Fitting a nanobody to a DUF892 family protein

How does a binder grip a helical surface crowded with carboxylates? These groups are costly to pull out of water unless they receive hydrogen bonds or opposite charges in return, and here they lie beside lysines and nonpolar side chains. The target is a DUF892 family protein from Persicimonas caeni, and the binder is a 126-residue nanobody. All structures and binding effects are computed, not measured.

Target sequence: MHSPTHREETMVFGKKKQHIDNLNDLYSQQLQEQYSVENEYLDLLADLNETASLANLKEALVEERRRTEQHRETIERICRRRNLDPEGHSSKGMKALTKSVGDAIDVDGEPAVRDLVIMTLLRRVKQFEGSGFEMLRTYADKLGFDEDARDHQKMVEEENVATAQLADVADNKILKGLKTYD

Starting nanobody: QVQLVESGGGPVEAGGSLRLSCAASGRTDSIQMMAWFRQAPGKEREFLSVLRKHINRPSIADSVKGRFTMSRDPAKITVYLQMNGLKPEDTAVYYCAATRSSTTEEVIRGTAEFDWGQGTQVTVSS

A model of the two together, with the target as the first chain:
């Protein structure tokens, strides 16, 4: 005989309170959070593309958007395999981080310096994003969701390549052109 | 759907100032830009200003640059239009708008898909 466990999620201020008793519940919540991470990053990228000045940075931001859209689609496919609505849990951490990037680039001054601030802060954003995929891979492996784990691993690898490409733009296009004269 | 509620309109004497507010509720995570427009009787809606989700520097229409500024509350989903040096020709219904559109140009041209507020009347007397 098992006890009925009823933890009905109630709408409070438009938000659903989730129930987490096991790794599968945690995995589901983290999938939904990662979907929110990708959406918040896409919103940030659109704003940064309007703000960035160096053509090579604008091109890098377009590629970031393309890849992030593909990763969002992959998360949607994973959610379908899990019978899960990808919406329903937002990443408060990513919302705060993207807001802080926007605040930090709200400066007057040399456009190249603002571009460097963008690049510096995007490193933090990409670490937050990448750590989410790494943890999802780990959870999927433990749960025996082998196809999910392969999808997450591929996204981890693509994030590592993208981070290196952004570092190259910073080092070879922005810093080289920056005035250091005092 | 996003619901927008404007406030702060009313009568004001020429040369005076007024601060309009627009509070957003509902699916506010989908908002990429919030904008102010106005419509005088018999005229088309006129773009005034827009703020992007993450960029605190507004784009402001040339016709009101130097007199109007736009800002937001960092803790709330509320935008403001500060109007100084008001003139009788500023008399209009002022509208707040929100959009998911990714381009500022679509907002300036008025071609973006907007959620609109109900509007607030500003009346500037001589």
């Amino acid at each position: 005989m098992h006890s009925p466990t009823h933890r009905e999620e109630t709408m409070v201020f438009g938000k659903k309170k989730q129930h987490i008793d096991n790794l599968n519940d945690l995995y589901s919540q983290q999938l939904q959070e990662q979907y929110s991470v990708e959406n918040e990053y896409l919103d940030l990228l659109a704003d940064l593309n309007e703000t960035a000045s160096l053509a090579n940075l604008k091109e890098a931001l377009v590629e970031e958007r393309r890849r992030t859209e593909q990763h969002r689609e992959t998360i949607e496919r994973i959610c379908r395999r899990r019978n899960l609505d990808p919406e329903g849990h937002s990443s408060k951490g990513m919302k705060a981080l993207t807001k802080s990037v926007g605040d930090a680039i709200d400066v007057d001054g040399e456009p190249a310096v603002r571009d460097l601030v963008i690049m510096t802060l995007l490193r933090r954003v990409k670490q937050f994003e990448g750590s989410g995929f790494e943890m999802l891979r780990t959870y999927a492996d433990k749960l025996g969701f082998d196809e999910d784990a392969r999808d997450h691993q591929k996204m981890v690898e693509e994030e590592n390549v993208a981070t290196a490409q952004l570092a190259d733009v910073a080092d070879n296009k922005i810093l080289k052109g920056l005035k250091t004269y005092d | 759907q996003v619901q927008l509620v404007e406030s702060g309109g009313g009568p004001v004497e020429a040369g005076g100032s007024l601060r309009l507010s627009c509070a957003a509720s509902g699916r506010t995570d989908s908002i990429q830009m919030m904008a102010w427009f106005r419509q005088a009787p018999g005229k088309e809606r006129e773009f005034l200003s827009v703020l992007r989700k993450h960029i605190n520097r507004p784009s402001i229409a040339d016709s009101v640059k130097g007199r109007f500024t736009m800002s937001r509350d960092p803790a709330k989903i509320t935008v403001y239009l500060q109007m100084n040096g008001l003139k009788p020709e500023d008399t209009a219904v002022y509208y707040c708008a929100a959009t998911r559109s990714s381009t500022t140009e679509e907002v300036i041209r008025g071609t973006a898909e907007f959620d609109w507020g109900q509007g607030t009347q500003v009346t500037v007397s001589s």

Numbering runs sequentially along each chain, not by an antibody scheme. Every mutation is in the binder, and each candidate is built on and compared with the reference, the best design so far.

What is the expected effect of Gln32 to Arg? It is expected to diminish binding. In CDR1, glutamine rests against target Asp43 and hydrogen-bonds to its backbone and to target Asp47. The arginine candidate cannot be placed reliably, suggesting that a complementary charge is not enough here.

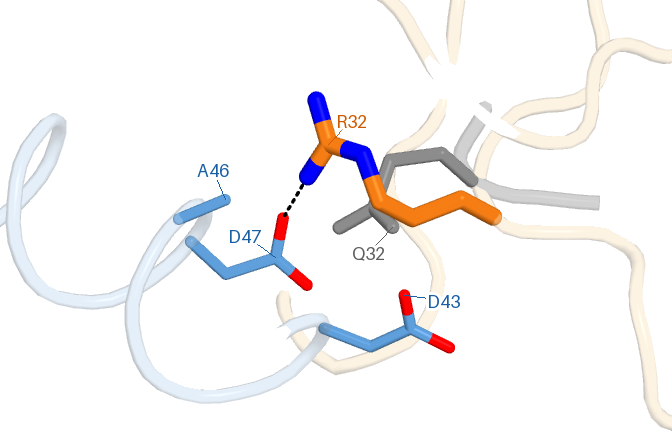
Gln32 to Arg, with the old side chain gray, the new one orange, and target Asp43, Ala46 and Asp47 blue. These views use one predicted model apiece and draw its polar contacts as dashes; only those that persist from model to model count as bonds in the text.

Is Arg52 to Met predicted to improve on the reference? No, it is a large step backward. This CDR2 arginine lies against target Asp47 and Glu50, forming a salt bridge with the former. Methionine yields no dependable pose, plausibly because it lacks the charge.

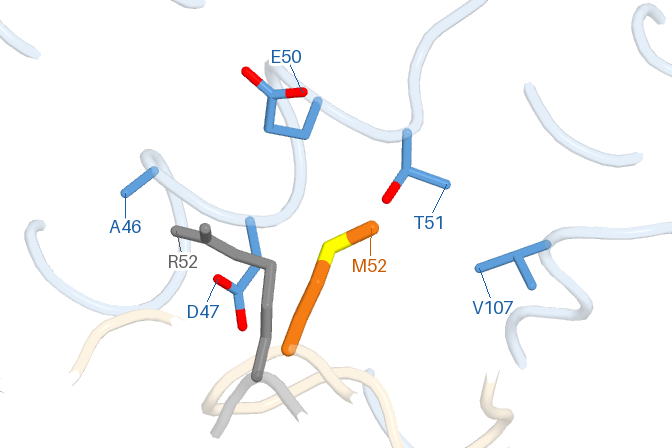
Arg52 to Met, beside target Asp47 and Glu50.

What happens with Asp29 to Tyr, Arg52 to Phe and His54 to Asn together? Predicted binding decreases sharply. The mutations remove the charges that pair binder Asp29 with target Lys95 and binder Arg52 with target Asp47, along with a well-packed histidine ring. The new arrangement is uncertain, and the blame cannot be divided.

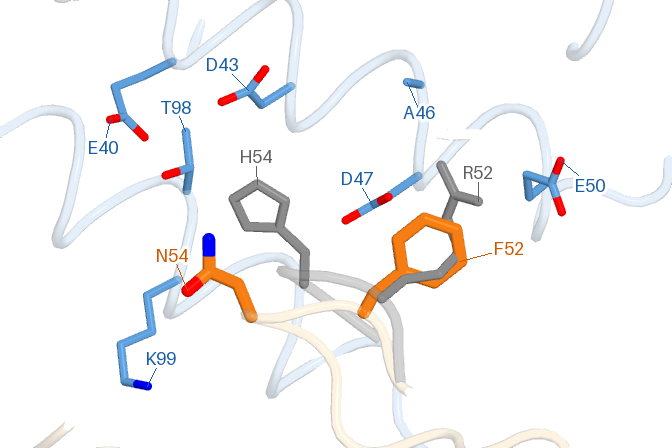
His54 to Asn and Arg52 to Phe, overlaid on the reference pose near target Asp43, Asp47 and Glu50.

True or false: with His54 to Ala, the nanobody is predicted to bind less well than the reference? True, far less well. This CDR2 histidine touches target Asp43, Leu44, Asp47 and Thr98, and hydrogen-bonds to Asp47. Alanine gives no trustworthy pose and is probably too small to fill that space.

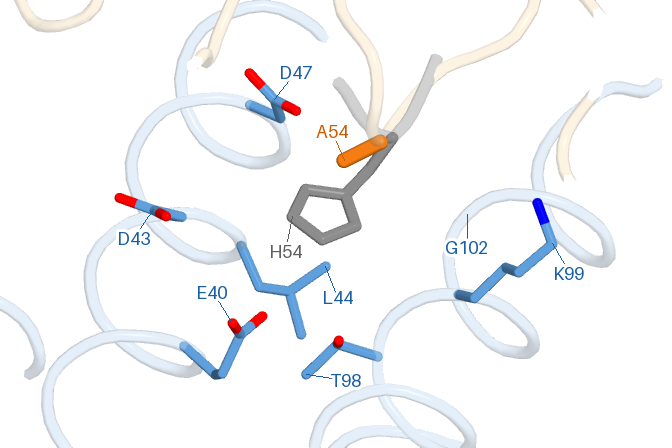
His54 to Ala, overlaid on the reference pose near target Leu44, Asp47 and Thr98.

If a candidate differs only by His54 to Phe, how does its affinity compare? It is predicted to be higher. Phenylalanine gives up the side-chain hydrogen bond to target Asp47, but keeps the backbone bond and the packing, and also reaches target Lys99. Filling this space seems to matter more than the lost bond. This candidate becomes the reference.

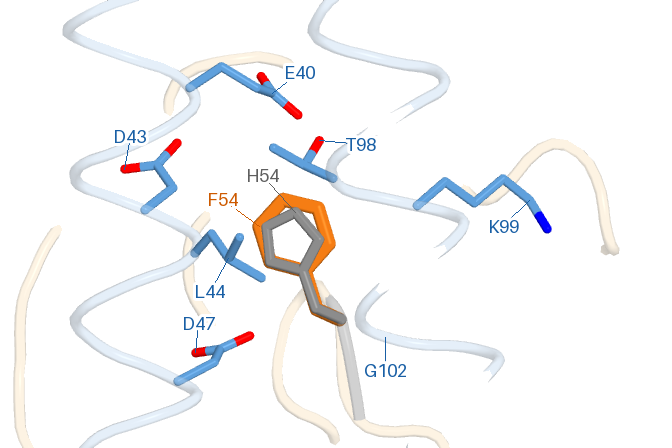
His54 to Phe, among target Leu44, Asp47, Thr98 and Lys99.

What effect is expected from Asp29 to Trp, Arg52 to Tyr and Phe54 to Asn? They are expected to diminish binding greatly. Neutral aromatics cannot reproduce the salt bridges to target Lys95, Asp47 and Glu50, and asparagine lacks phenylalanine's broad face. Any of these losses could contribute, as no reliable pose emerges.

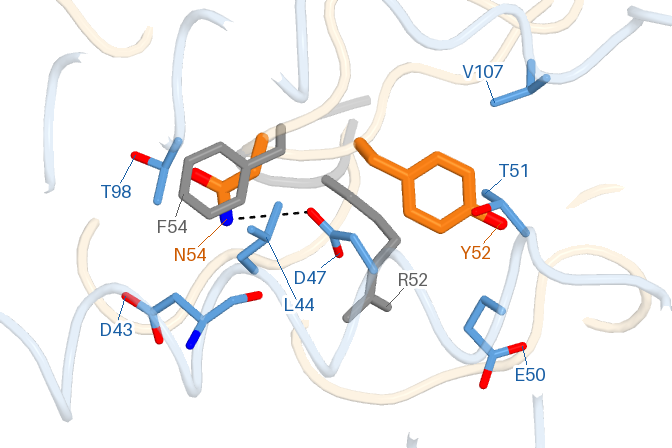
Phe54 to Asn and Arg52 to Tyr, near target Leu44, Asp47 and Glu50.

Is a candidate with Lys53 to Arg, Phe54 to His and Thr104 to Leu a predicted improvement? No, it is a major setback. Binder Lys53 forms salt bridges with target Glu40 and Asp43, while Thr104 in CDR3 hydrogen-bonds to target Glu50. The new contacts are unresolved, but losing the threonine hydroxyl, reshaping the cation and undoing the phenylalanine gain may each cost something.

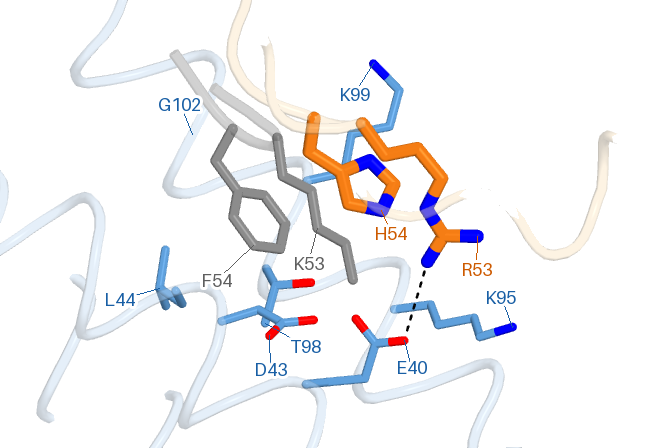
Phe54 to His and Lys53 to Arg, near target Glu40, Asp43 and Thr98.

What happens on introducing Arg109 to Thr? Predicted binding stays about level. Neither side chain at this CDR3 position makes lasting contact with the target, which may be why the charge is dispensable. The reference keeps arginine.

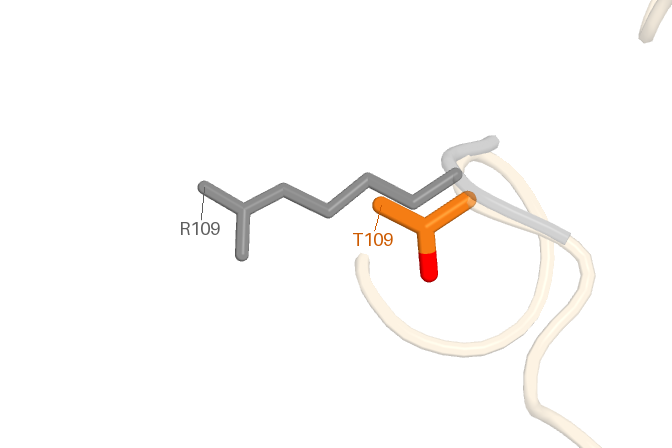
Arg109 to Thr, with no target residue near enough to draw.

True or false: Ser30 to Arg weakens predicted binding? False; the candidate is expected to bind about as well. Although acidic target residues lie near this CDR1 position, neither serine nor arginine engages them steadily. The reference is unchanged.

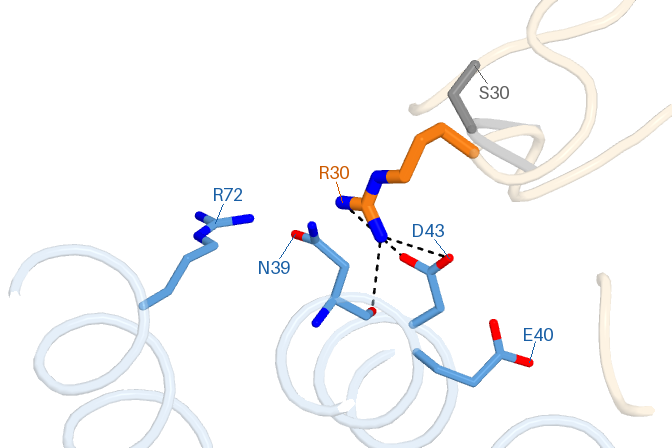
Ser30 to Arg, near target Asn39, Glu40, Asp43 and Arg72.

How does affinity compare if the only change is Gln32 to Ala? It is predicted to be much lower. Alanine loses glutamine's hold on target Asp43 and Asp47. Binder Ile55 gains a contact with target Ile105, but this apparently cannot replace the missing hydrogen bonds and packing.

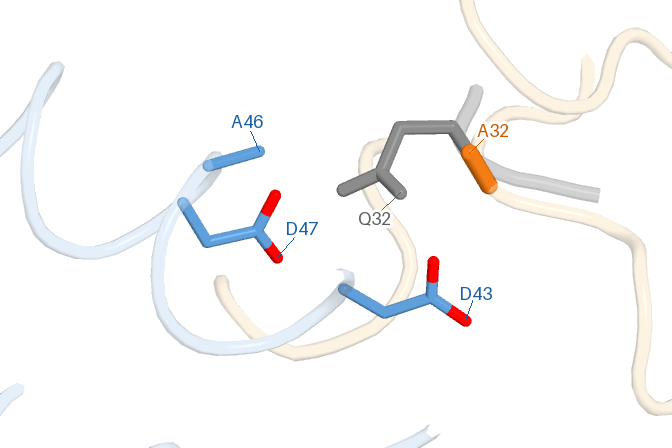
Gln32 to Ala, beside target Asp43, Ala46 and Asp47.

What is the expected effect of Arg27 to Lys, Ser30 to Arg and Thr103 to Ser? They are expected to enhance binding, and all are carried forward. The contacts do not explain why, since none of the new residues touches the target steadily. Binder Arg27's salt bridge to target Glu87 disappears, as does binder Thr103's faint contact with target Glu50. Elsewhere, Glu50 loses its salt bridge with binder Arg52 and a hydrogen bond with binder Thr104. No single mutation can take the credit.

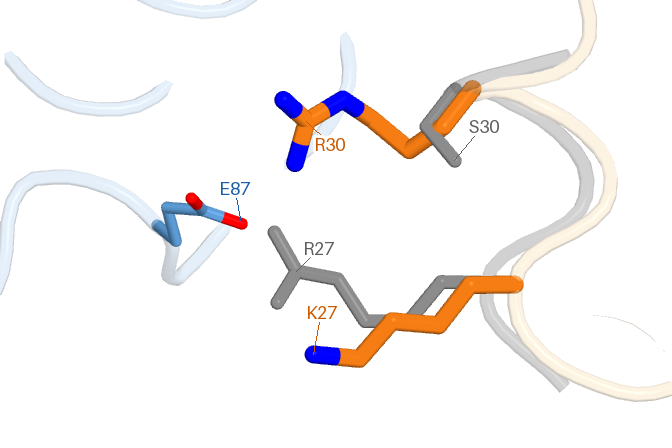
Ser30 to Arg and Arg27 to Lys, with target Glu87.

Are Phe54 to Leu, Ile55 to Trp and Thr104 to Asp predicted to improve on this reference? No, they are a long step backward, with no dependable placement on the target. Leucine removes the packed ring, tryptophan adds bulk where isoleucine meets target Asp47, and aspartate may repel target Glu50. Their separate effects are unknown.

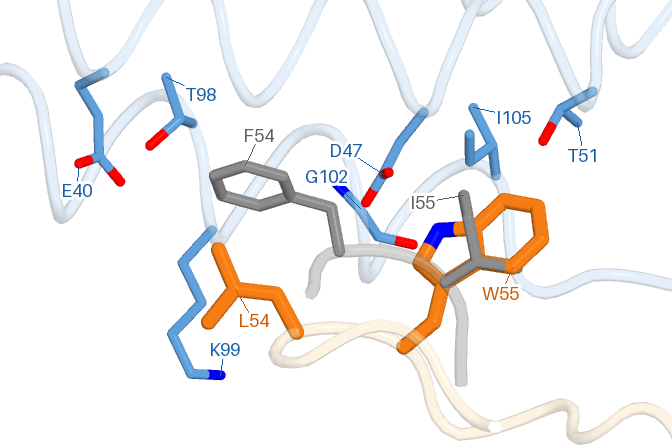
Phe54 to Leu and Ile55 to Trp, overlaid on the reference pose near target Asp47, Thr51 and Thr98.

What happens with Asp29 to Gln, Gln32 to Asn and Phe54 to Gln? Modelled binding falls steeply, and the pose is uncertain. Binder Asp29 only grazes the target in this reference. The shorter amide at position 32 may miss target Asp43 and Asp47, and glutamine may fill the ring's space poorly, but neither effect is isolated.

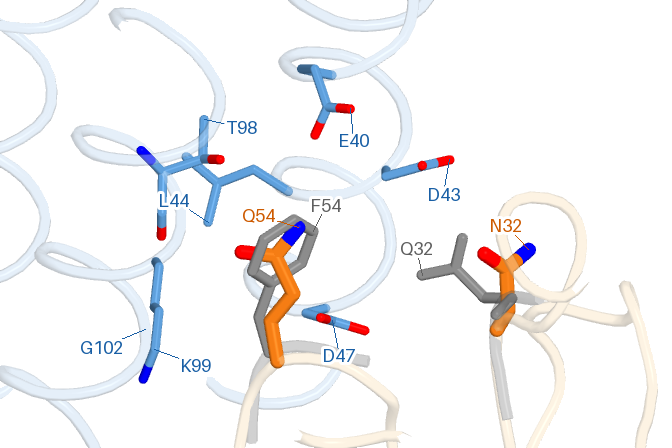
Phe54 to Gln and Gln32 to Asn, near target Asp43, Leu44 and Asp47.

True or false: with Gln32 to His, predicted binding falls below the reference? False; it improves. Histidine hydrogen-bonds to and lies against both target Asp43 and Asp47, suggesting that a compact polar ring suits this spot. Binder Ile55 gains contact with target Glu50 and Thr51, while binder Phe54 trades target Lys99 for Gly102. This candidate becomes the reference.

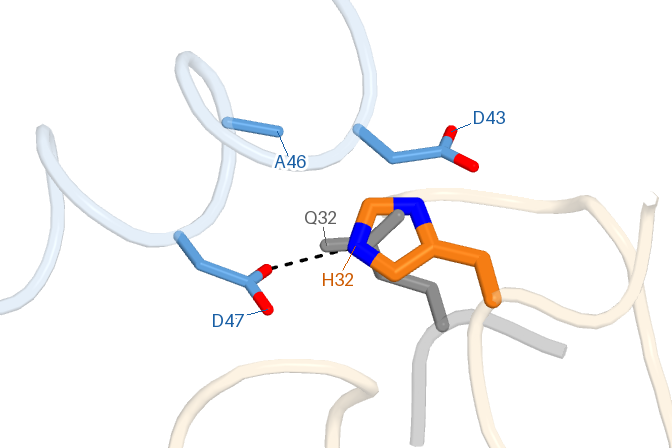
Gln32 to His, beside target Asp43, Ala46 and Asp47.

How does a candidate differing only by Lys53 to Tyr compare? Its predicted affinity is much lower. The salt bridges to target Glu40 and Asp43 vanish, and tyrosine leans on target Lys99 instead. The nanobody shifts, and its His32 loses the hydrogen bond to target Asp43. New salt bridges elsewhere do not compensate, so lysine probably helps hold the loops in register.

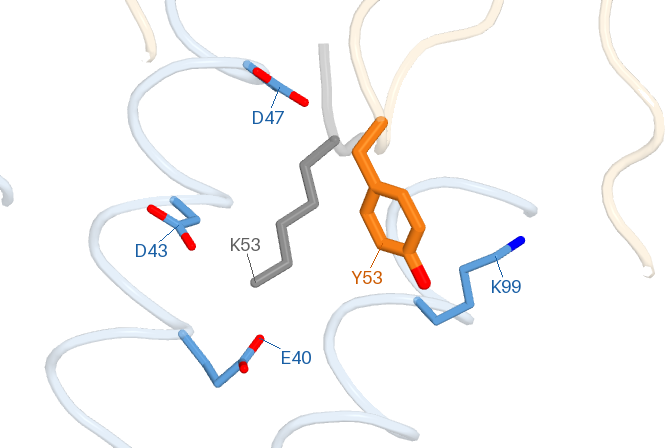
Lys53 to Tyr, near target Glu40, Asp43, Asp47 and Lys99.

What effect is expected from Phe54 to Asp? It is expected to diminish binding severely. The ring contacts target Asp43, Leu44, Asp47, Thr98 and Gly102, whereas aspartate yields no reliable complex. It likely leaves a gap while bringing negative charge close to the target's carboxylates.

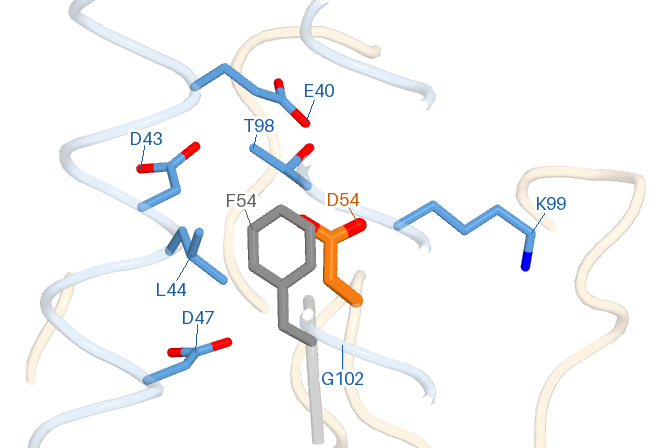
Phe54 to Asp, overlaid on the reference pose near target Asp43, Leu44 and Asp47.

Is His32 to Tyr a predicted improvement? No, it is a step backward. Tyrosine touches target Asp43, Ala46 and Asp47 and hydrogen-bonds to Asp47, but lacks histidine's bond to Asp43. Target Asp47 also loses its salt bridge with binder Arg52 and its hydrogen bond with the backbone of binder Lys53. Despite gains elsewhere, the larger ring seems to disturb its neighbours.

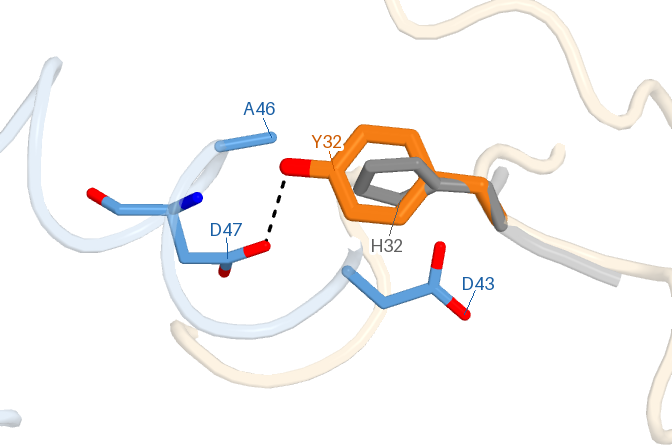
His32 to Tyr, beside target Asp43, Ala46 and Asp47.

The best design overall carries Arg27 to Lys, Ser30 to Arg, Gln32 to His, His54 to Phe and Thr103 to Ser. It is predicted to bind far better than the starting nanobody, and its interface is modelled with confidence.

Final nanobody: QVQLVESGGGPVEAGGSLRLSCAASGKTDRIHMMAWFRQAPGKEREFLSVLRKFINRPSIADSVKGRFTMSRDPAKITVYLQMNGLKPEDTAVYYCAATRSSSTEEVIRGTAEFDWGQGTQVTVSS

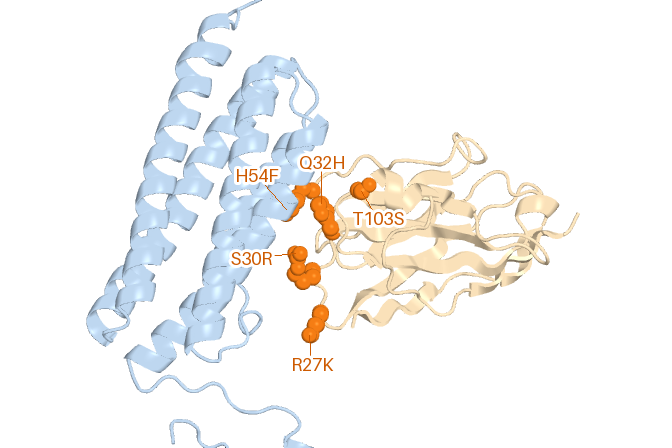
The whole final complex, with the target pale blue, the binder pale orange and the mutated side chains as orange spheres.

The predictions favor a binder that surrounds target Asp43 and Asp47 with CDR2 and position 32 of CDR1. Positive charge belongs where it forms salt bridges: binder Arg52 with target Asp47, and binder Lys53 with target Glu40 and Asp43. Position 54 does best with a nonpolar aromatic ring against target Leu44 and Thr98, and position 32 with histidine, a compact hydrogen-bonding ring. Binder Ile55 adds packing, while binder Asn56 and Ser102 hydrogen-bond to target Asp106 and Arg65 respectively, though none of these is tested alone.

The predictions argue against removing the charge at binder position 52 or 53, placing a tiny or acidic residue at 54, or making 32 much smaller or larger. Adding or removing a positive charge that has no steady partner, as at 30 or 109, makes little predicted difference by itself.